Designing a minibinder against a DUF7793 protein

How does a small helical protein cover an oily patch while satisfying the polar groups around it? This site on a DUF7793 domain-containing protein from Chitinophagaceae poses that problem: a phenylalanine-rich helix lies beside serine-rich loops and charged side chains.

Target sequence: MELDTPYLHLRIKDNLLVGTYPGNLHIDLDIAHAIVRTRLSFTGGRNMPSIIMSQGVVSMDKPAREYLASEEGTLGLSASAIVVSSPFSRFLGNFFLRVNKPRKMPVKIFTDRLRAEEWLQQFIQQD

Starting binder, 65 residues: SELEESIKEAQKLIKEVARLNPKPTAQDKDVAKNFDEEAEDPTDENIPEIKEAIETLKKFVKALQ

Predicted starting complex, target first:
């Protein structure tokens, strides 16, 4: 099962929600709302661990970051592994996650998809 | 306040990480800029986590030098 839009590609693989942002994506609040709406429609509201390929994101403004971190913005995610383009973004991004209010579900940033998938295994529900 | 001082220390370290990045991508620049534009919703409840994260940042800066 697969869905492609100008701002997000979604598929399900091995009980993981796999999201991919396109290259040169600038995420503002309107796109953040569209991302969440699209995800919820695609999963039918099912809580799923997710891997998000974010290497294509070049910017995300503050309202979008706040919305995606909010209770509404995290609906349907039991955990999220975010894959970024460089160790600098990974380190700084994980720092950002630690200094802000905790999300209601685990989030961690990686540069390696395989390590992100390994980390997500603990959140896969049987059934 | 202790929270404000911790955030300012983190912002200084993040600028140092950005300066030490030899080939910054657009994403690298955006992530570093997030701390200059705004401290998100930090609270006193977060101070221990922020201090631990600052120590991790210091180790990262040292490794880059």
């Amino acid at each position: 099962m697969e869905l492609d839009t100008p701002y997000l590609h979604l598929r399900i693989k091995d009980n993981l929600l796999v999201g991919t942002y396109p290259g040169n994506l600038h995420i503002d609040l309107d796109i953040a709302h569209a991302i969440v709406r699209t995800r919820l429609s695609f999963t039918g509201g099912r809580n799923m661990p997710s891997i998000i390929m974010s290497q294509g994101v070049v910017s995300m403004d503050k309202p979008a970051r706040e919305y995606l971190a909010s209770e509404e913005g995290t609906l349907g995610l039991s955990a999220s592994a975010i894959v970024v383009s460089s160790p600098f973004s990974r380190f700084l991004g994980n720092f950002f996650l630690r200094v802000n209010k905790p999300r209601k579900m685990p989030v961690k940033i990686f540069t390696d998809r395989l390590r992100a998938e390994e980390w997500l295994q603990q959140f896969i529900q049987q059934d | 306040s202790e929270l404000e001082e911790s955030i300012k220390e983190a912002q200084k370290l993040i600028k140092e990480v950005a300066r030490l990045n030899p080939k910054p991508t657009a994403q690298d620049k955006d992530v570093a800029k997030n701390f200059d534009e705004e401290a998100e919703d930090p609270t006193d409840e977060n101070i221990p986590e922020i201090k631990e994260a600052i120590e991790t940042l210091k180790k990262f800066v040292k490794a880059l030098q």

All structures and all shifts in binding described here are computed, and none has been checked by experiment. Each trial edits the binder and is compared with the current lead, the best variant so far.

1. Q: Binder Glu49, in helix 3, rests against target Arg98. Is E49V good or bad for predicted binding? A: Good. Valine keeps that contact and reaches target Phe95 and Val99, a nonpolar patch that probably prefers an uncharged neighbour. E49V is carried forward.

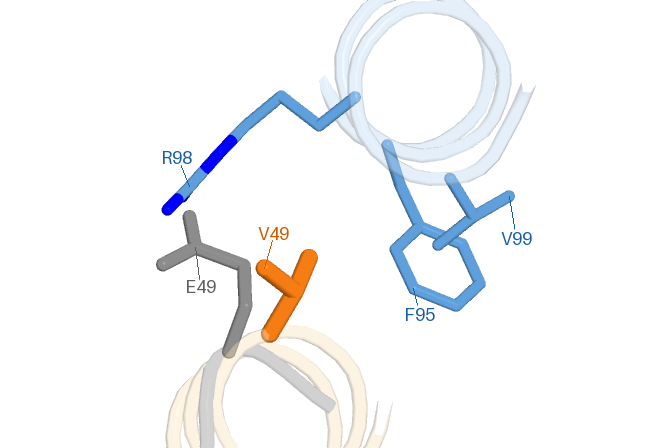
E49V beside target Phe95, Arg98 and Val99, with the old binder overlaid on the new pose, the old side chain gray, the new orange and target residues blue. In every panel, a dashed line is a polar contact in that particular model; the text counts only contacts that most of the models share.

2. Q: Binder Asp30 touches target Ser59 and hydrogen-bonds to the Met60 backbone, while binder Thr56 meets target Phe91. If the current lead acquires D30N+T56L, which way is binding expected to move? A: Sharply downward. Asn30 lies against target Val58 and Ser59 without the hydrogen bond. Leu56 only grazes target Phe91, which also loses binder Ala53 and Leu57. Uncovering that ring may be the cost, but neither edit can be singled out.

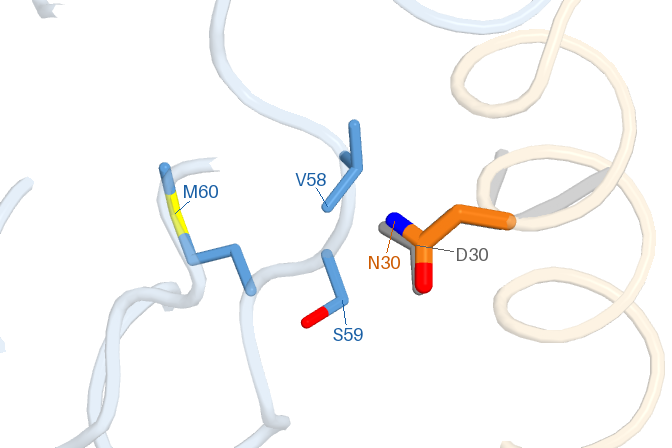
D30N with target Val58, Ser59 and Met60.

3. Q: Binder Ala18, in helix 1, makes no lasting contact with the target. Is the binder predicted to bind better with A18I? A: Yes, far better. Isoleucine reaches target Phe88, probably burying ring surface that alanine is too short to cover. A18I joins the current lead.

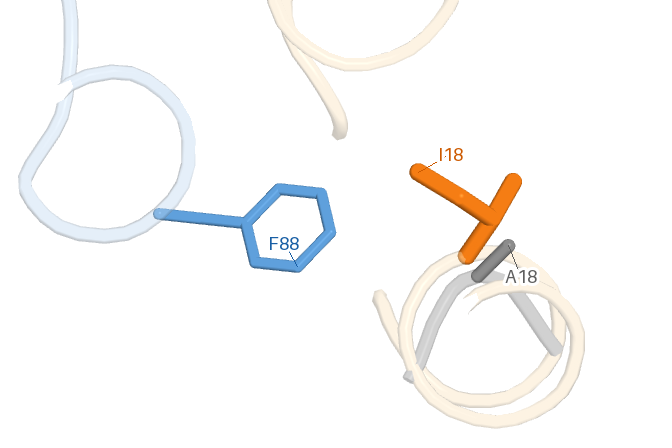
A18I with target Phe88.

4. Q: Binder Asp30 now contacts target Val58, Ser59 and the Met60 backbone, and binder Thr56 meets target Phe91. Would the D30L+T56M variant bind more weakly than the current lead, or more strongly? A: Probably neither; the predictions are roughly equal. Leu30 gives up the hydrogen bond and sits against target Val57 and Ser59, while Met56 stays on target Phe91. Nonpolar contact may offset the lost bond. Neither edit is kept.

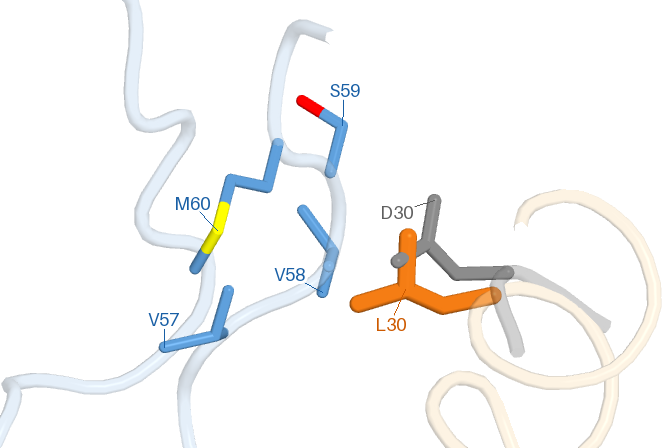
D30L with target Val57, Val58, Ser59 and Met60.

5. Q: Binder Ile14, in helix 1, leans on target Leu92. Is I14V good or bad for modelled binding? A: Good. Valine keeps the contact, while binder Val31 gains target Ser89 and binder Phe35 gains target Leu92. The smaller side chain may let helix 2 settle closer. I14V is carried forward.

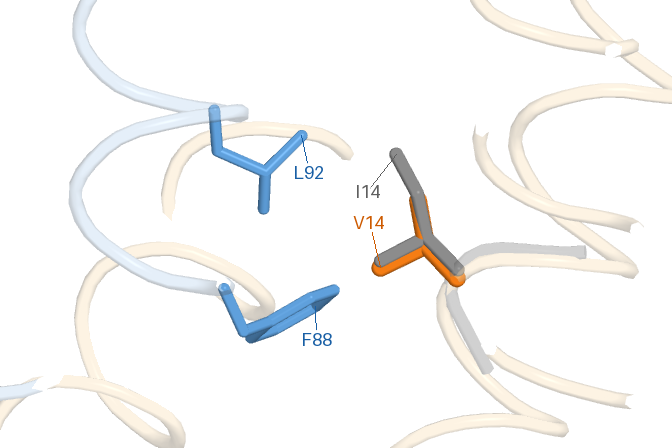
I14V with target Phe88 and Leu92.

6. Q: Binder Asp30, in helix 2, still meets target Val58, Ser59 and the Met60 backbone. Is binding predicted to be better with D30M? A: No, about the same. Methionine lies along target Val57, Val58 and Ser59, apparently an even trade for the hydrogen bond. The current lead stands.

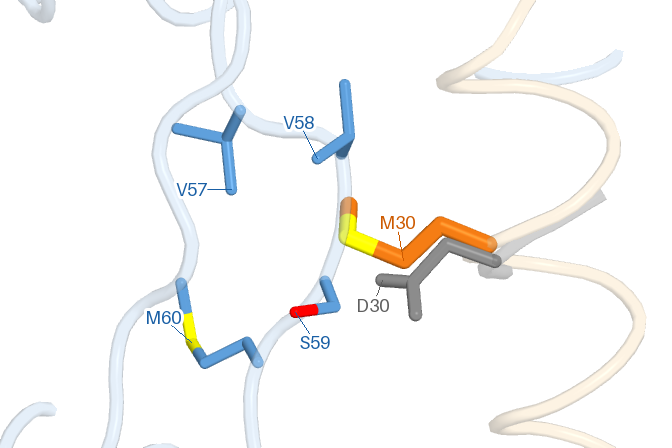
D30M with target Val57, Val58, Ser59 and Met60.

7. Q: Binder Leu57, in helix 3, presses against target Phe91. Supposing the current lead takes on L57K, where does computed binding go? A: Far downward. Lysine still touches that ring, but helix 1 contacts shift, and binder Val17 and Ile18 lose target Phe88. A charge in this oily spot probably disturbs how the helices sit.

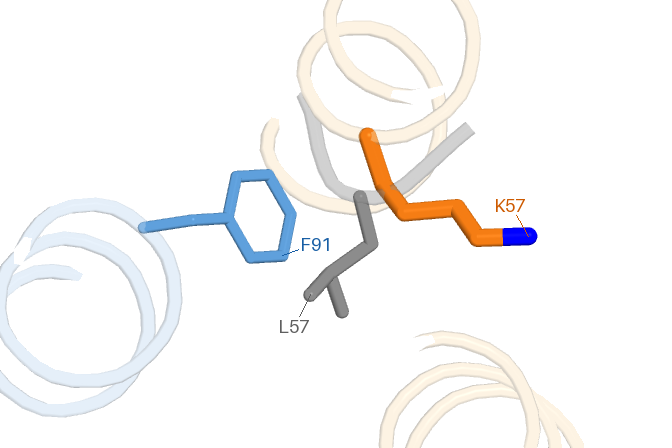
L57K with target Phe91, the old binder overlaid on the new pose.

8. Q: Binder Asp30 contacts target Val58, Ser59 and Met60, while Pro42, in a binder loop, has no regular target partner. Would the D30M+P42F variant bind more weakly or more strongly? A: More strongly, by prediction. Met30 lines target Val57 through Ser59, Phe42 covers target Phe95 and Val99, and binder Glu40 gains a salt bridge to target Lys62. Since D30M alone changes little, the gain probably comes from P42F extending the nonpolar interface. Both edits are kept.

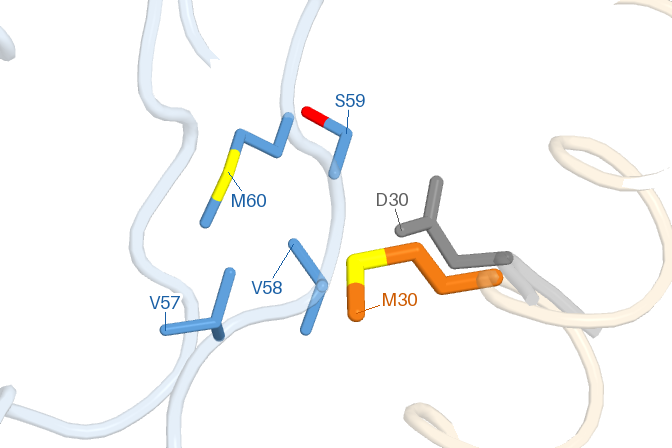
D30M with target Val57, Val58, Ser59 and Met60.

9. Q: Binder Asn46, in helix 3, touches target Val99. Is N46Y good or bad for predicted binding? A: Neither. Tyrosine meets the same valine and finds no further partner, so its ring seems to add little. Asn46 stays.

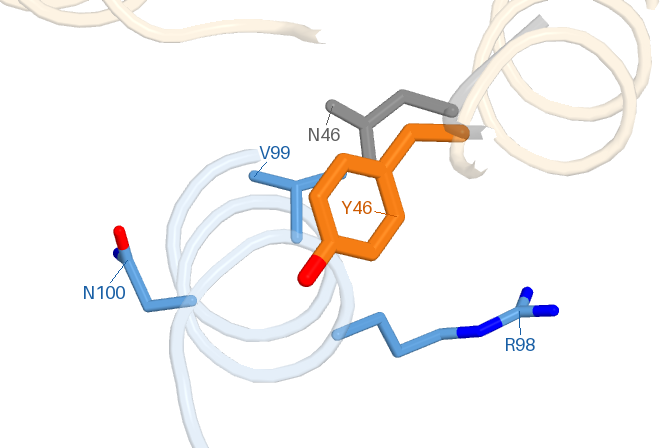
N46Y with target Arg98, Val99 and Asn100.

10. Q: Binder Leu57 sits against target Phe91. If the current lead acquires L57D, which way is binding expected to move? A: Steeply downward. Aspartate touches target Phe91 and Phe95 and even forms a salt bridge with Arg98, but binder Ile18 and Asp28 lose their hold on target Phe88. Both charges fare badly here, suggesting that the position needs a nonpolar side chain.

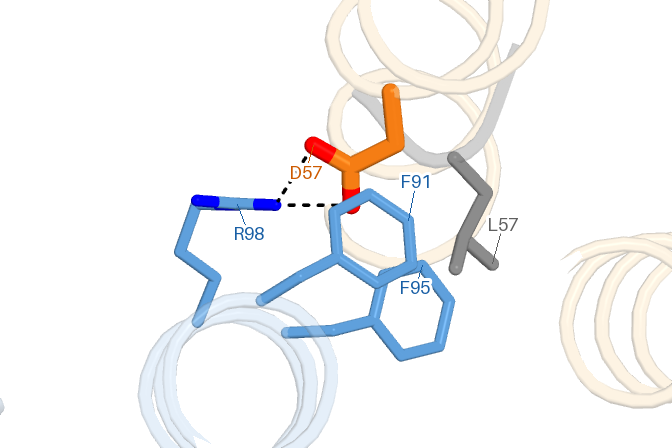
L57D with target Phe91, Phe95 and Arg98, the old binder overlaid on the new pose.

11. Q: Binder Val49 contacts target Phe95, Arg98 and Val99. Does the modelled binder bind better with V49Y? A: No, about the same. Tyrosine keeps the arginine and valine but loses the phenylalanine. Avoiding glutamate's charge may matter more here than exact shape. Val49 stays.

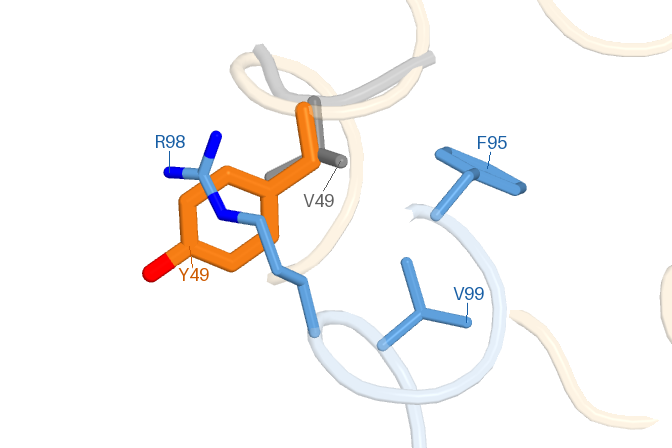
V49Y with target Phe95, Arg98 and Val99.

12. Q: Binder Phe60, in helix 3, spans target Pro87, Phe88 and Phe91. Would the F60M variant bind more weakly or more strongly? A: Probably neither; predicted binding is similar. Methionine retains only target Phe91, while binder Ala32 picks up target Phe88, perhaps compensating. The edit is not kept.

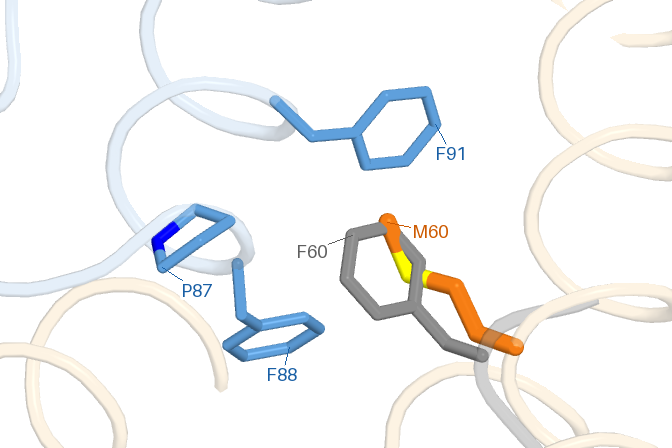
F60M with target Pro87, Phe88 and Phe91.

13. Q: Binder Asn34, in helix 2, hydrogen-bonds to target Arg65 and rests against it and Phe96. Is N34D good or bad for computed binding? A: Neither good nor bad. Aspartate keeps both neighbours and forms a salt bridge with the arginine. The cost of stripping water from the new charge may cancel the attraction. Asn34 stays.

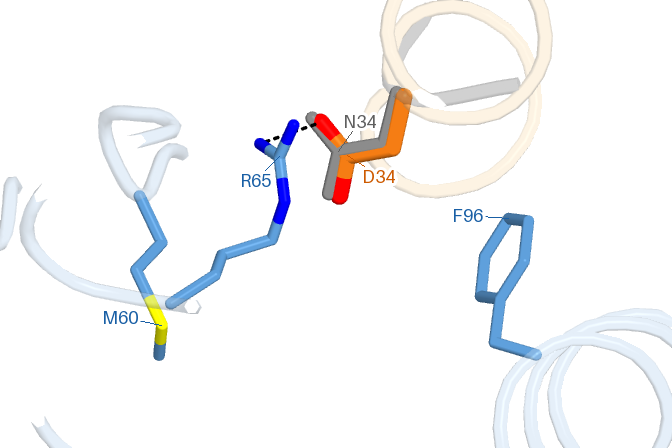
N34D with target Met60, Arg65 and Phe96.

14. Q: Binder Val14 touches target Leu92, and Thr25, in a binder loop, hydrogen-bonds to target Ser85. Were the current lead to gain V14I+T25K, where would predicted binding move? A: Probably nowhere. Ile14 keeps its partner, Lys25 only brushes the serine, and binder Ile18 and Phe35 lose target Phe88 and Leu92 respectively. The contacts do not explain why these losses, and undoing I14V, cost so little. Neither edit is kept.

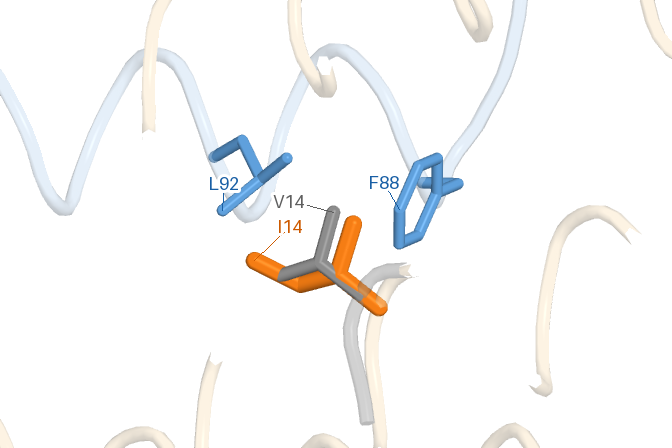
V14I with target Phe88 and Leu92.

15. Q: Binder Phe42 covers target Phe95 and Val99. Is the binder expected to bind better with F42L? A: No, about the same. Leucine reaches the same residues, suggesting that nonpolar bulk is enough without an aromatic ring. Phe42 stays.

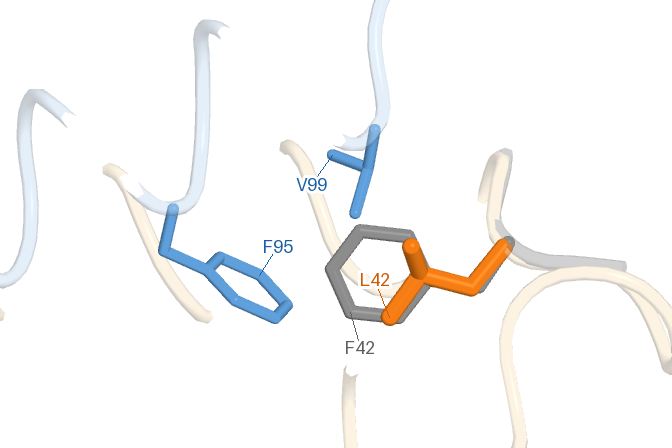
F42L with target Phe95 and Val99.

16. Q: Binder Gln27, in helix 2, hydrogen-bonds to the side chains and backbones of target Ser54 and Ser85, while binder Val49 meets target Phe95, Arg98 and Val99. Would the Q27E+V49L variant bind more weakly or more strongly? A: More weakly, by prediction. Glu27 exchanges the backbone bond to target Ser54 for one to Gln55, Leu49 loses target Phe95, and binder Thr25 leaves target Ser85. Glutamate lacks glutamine's amide hydrogen-bond donor, which may matter, though either edit could be responsible.

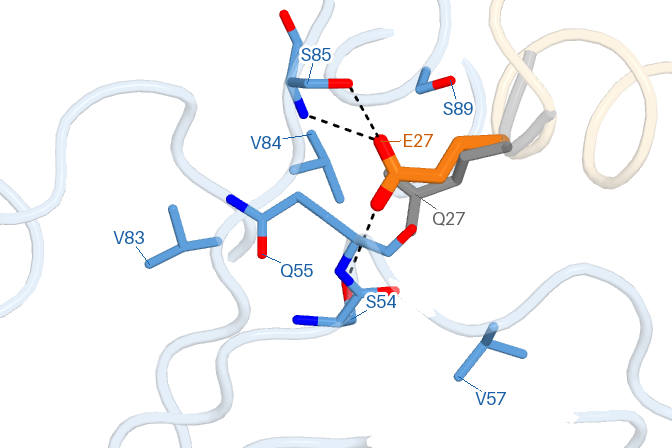
Q27E with target Ser54, Gln55, Val84, Ser85 and nearby residues.

17. Q: Binder Gln27 bonds to target Ser54 and Ser85, while binder Glu38 forms a salt bridge with target Arg65 and touches Phe96. Is Q27E+E38A good or bad for predicted binding? A: Bad. Glu27 again loses the target's Ser54 backbone, and Ala38 keeps the ring contact but not the salt bridge. Q27E is common to this trial and the previous one, which casts suspicion on it, but it is never tested alone.

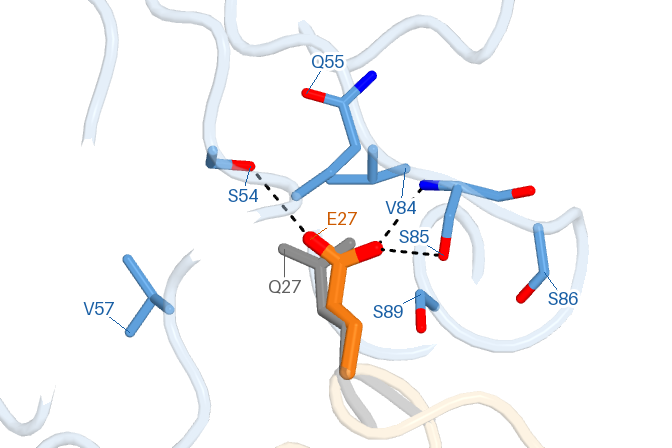
Q27E with target Ser54, Val84, Ser85, Ser89 and nearby residues.

The best design overall is that of trial 8, carrying I14V+A18I+D30M+P42F+E49V. It is predicted to bind far better than the start, and its interface is modelled with confidence.

Final sequence: SELEESIKEAQKLVKEVIRLNPKPTAQDKMVAKNFDEEAEDFTDENIPVIKEAIETLKKFVKALQ

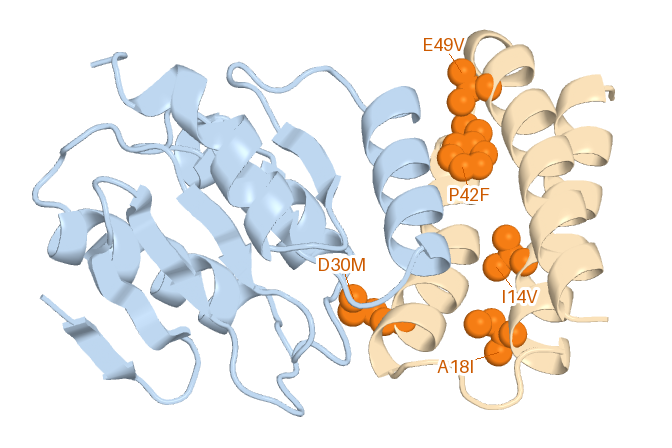
The final complex, with the target pale blue, the binder pale orange and side chains that differ from the start as orange spheres.

The predictions favor broad nonpolar cover of the target helix bearing Phe88, Phe91, Leu92, Phe95 and Val99. On the binder, that means isoleucine at 18, leucine at 57, phenylalanine or leucine at 42, and an uncharged residue such as valine at 49. Valine is favored at 14, though its advantage may depend on context. Binder Val31 and Phe35 also line this surface but are never varied.

At the polar rim, the favored design keeps binder Gln27 and Asp28 bonded to the target's serines, and binder Glu38 paired with target Arg65. Binder positions 30, 34, 46 and 60 accept some alternatives without predicted gain. The clearest thing to avoid is a charge at binder position 57, even one that makes a salt bridge. The predictions also strongly disfavor D30N+T56L and advise caution with glutamate at 27.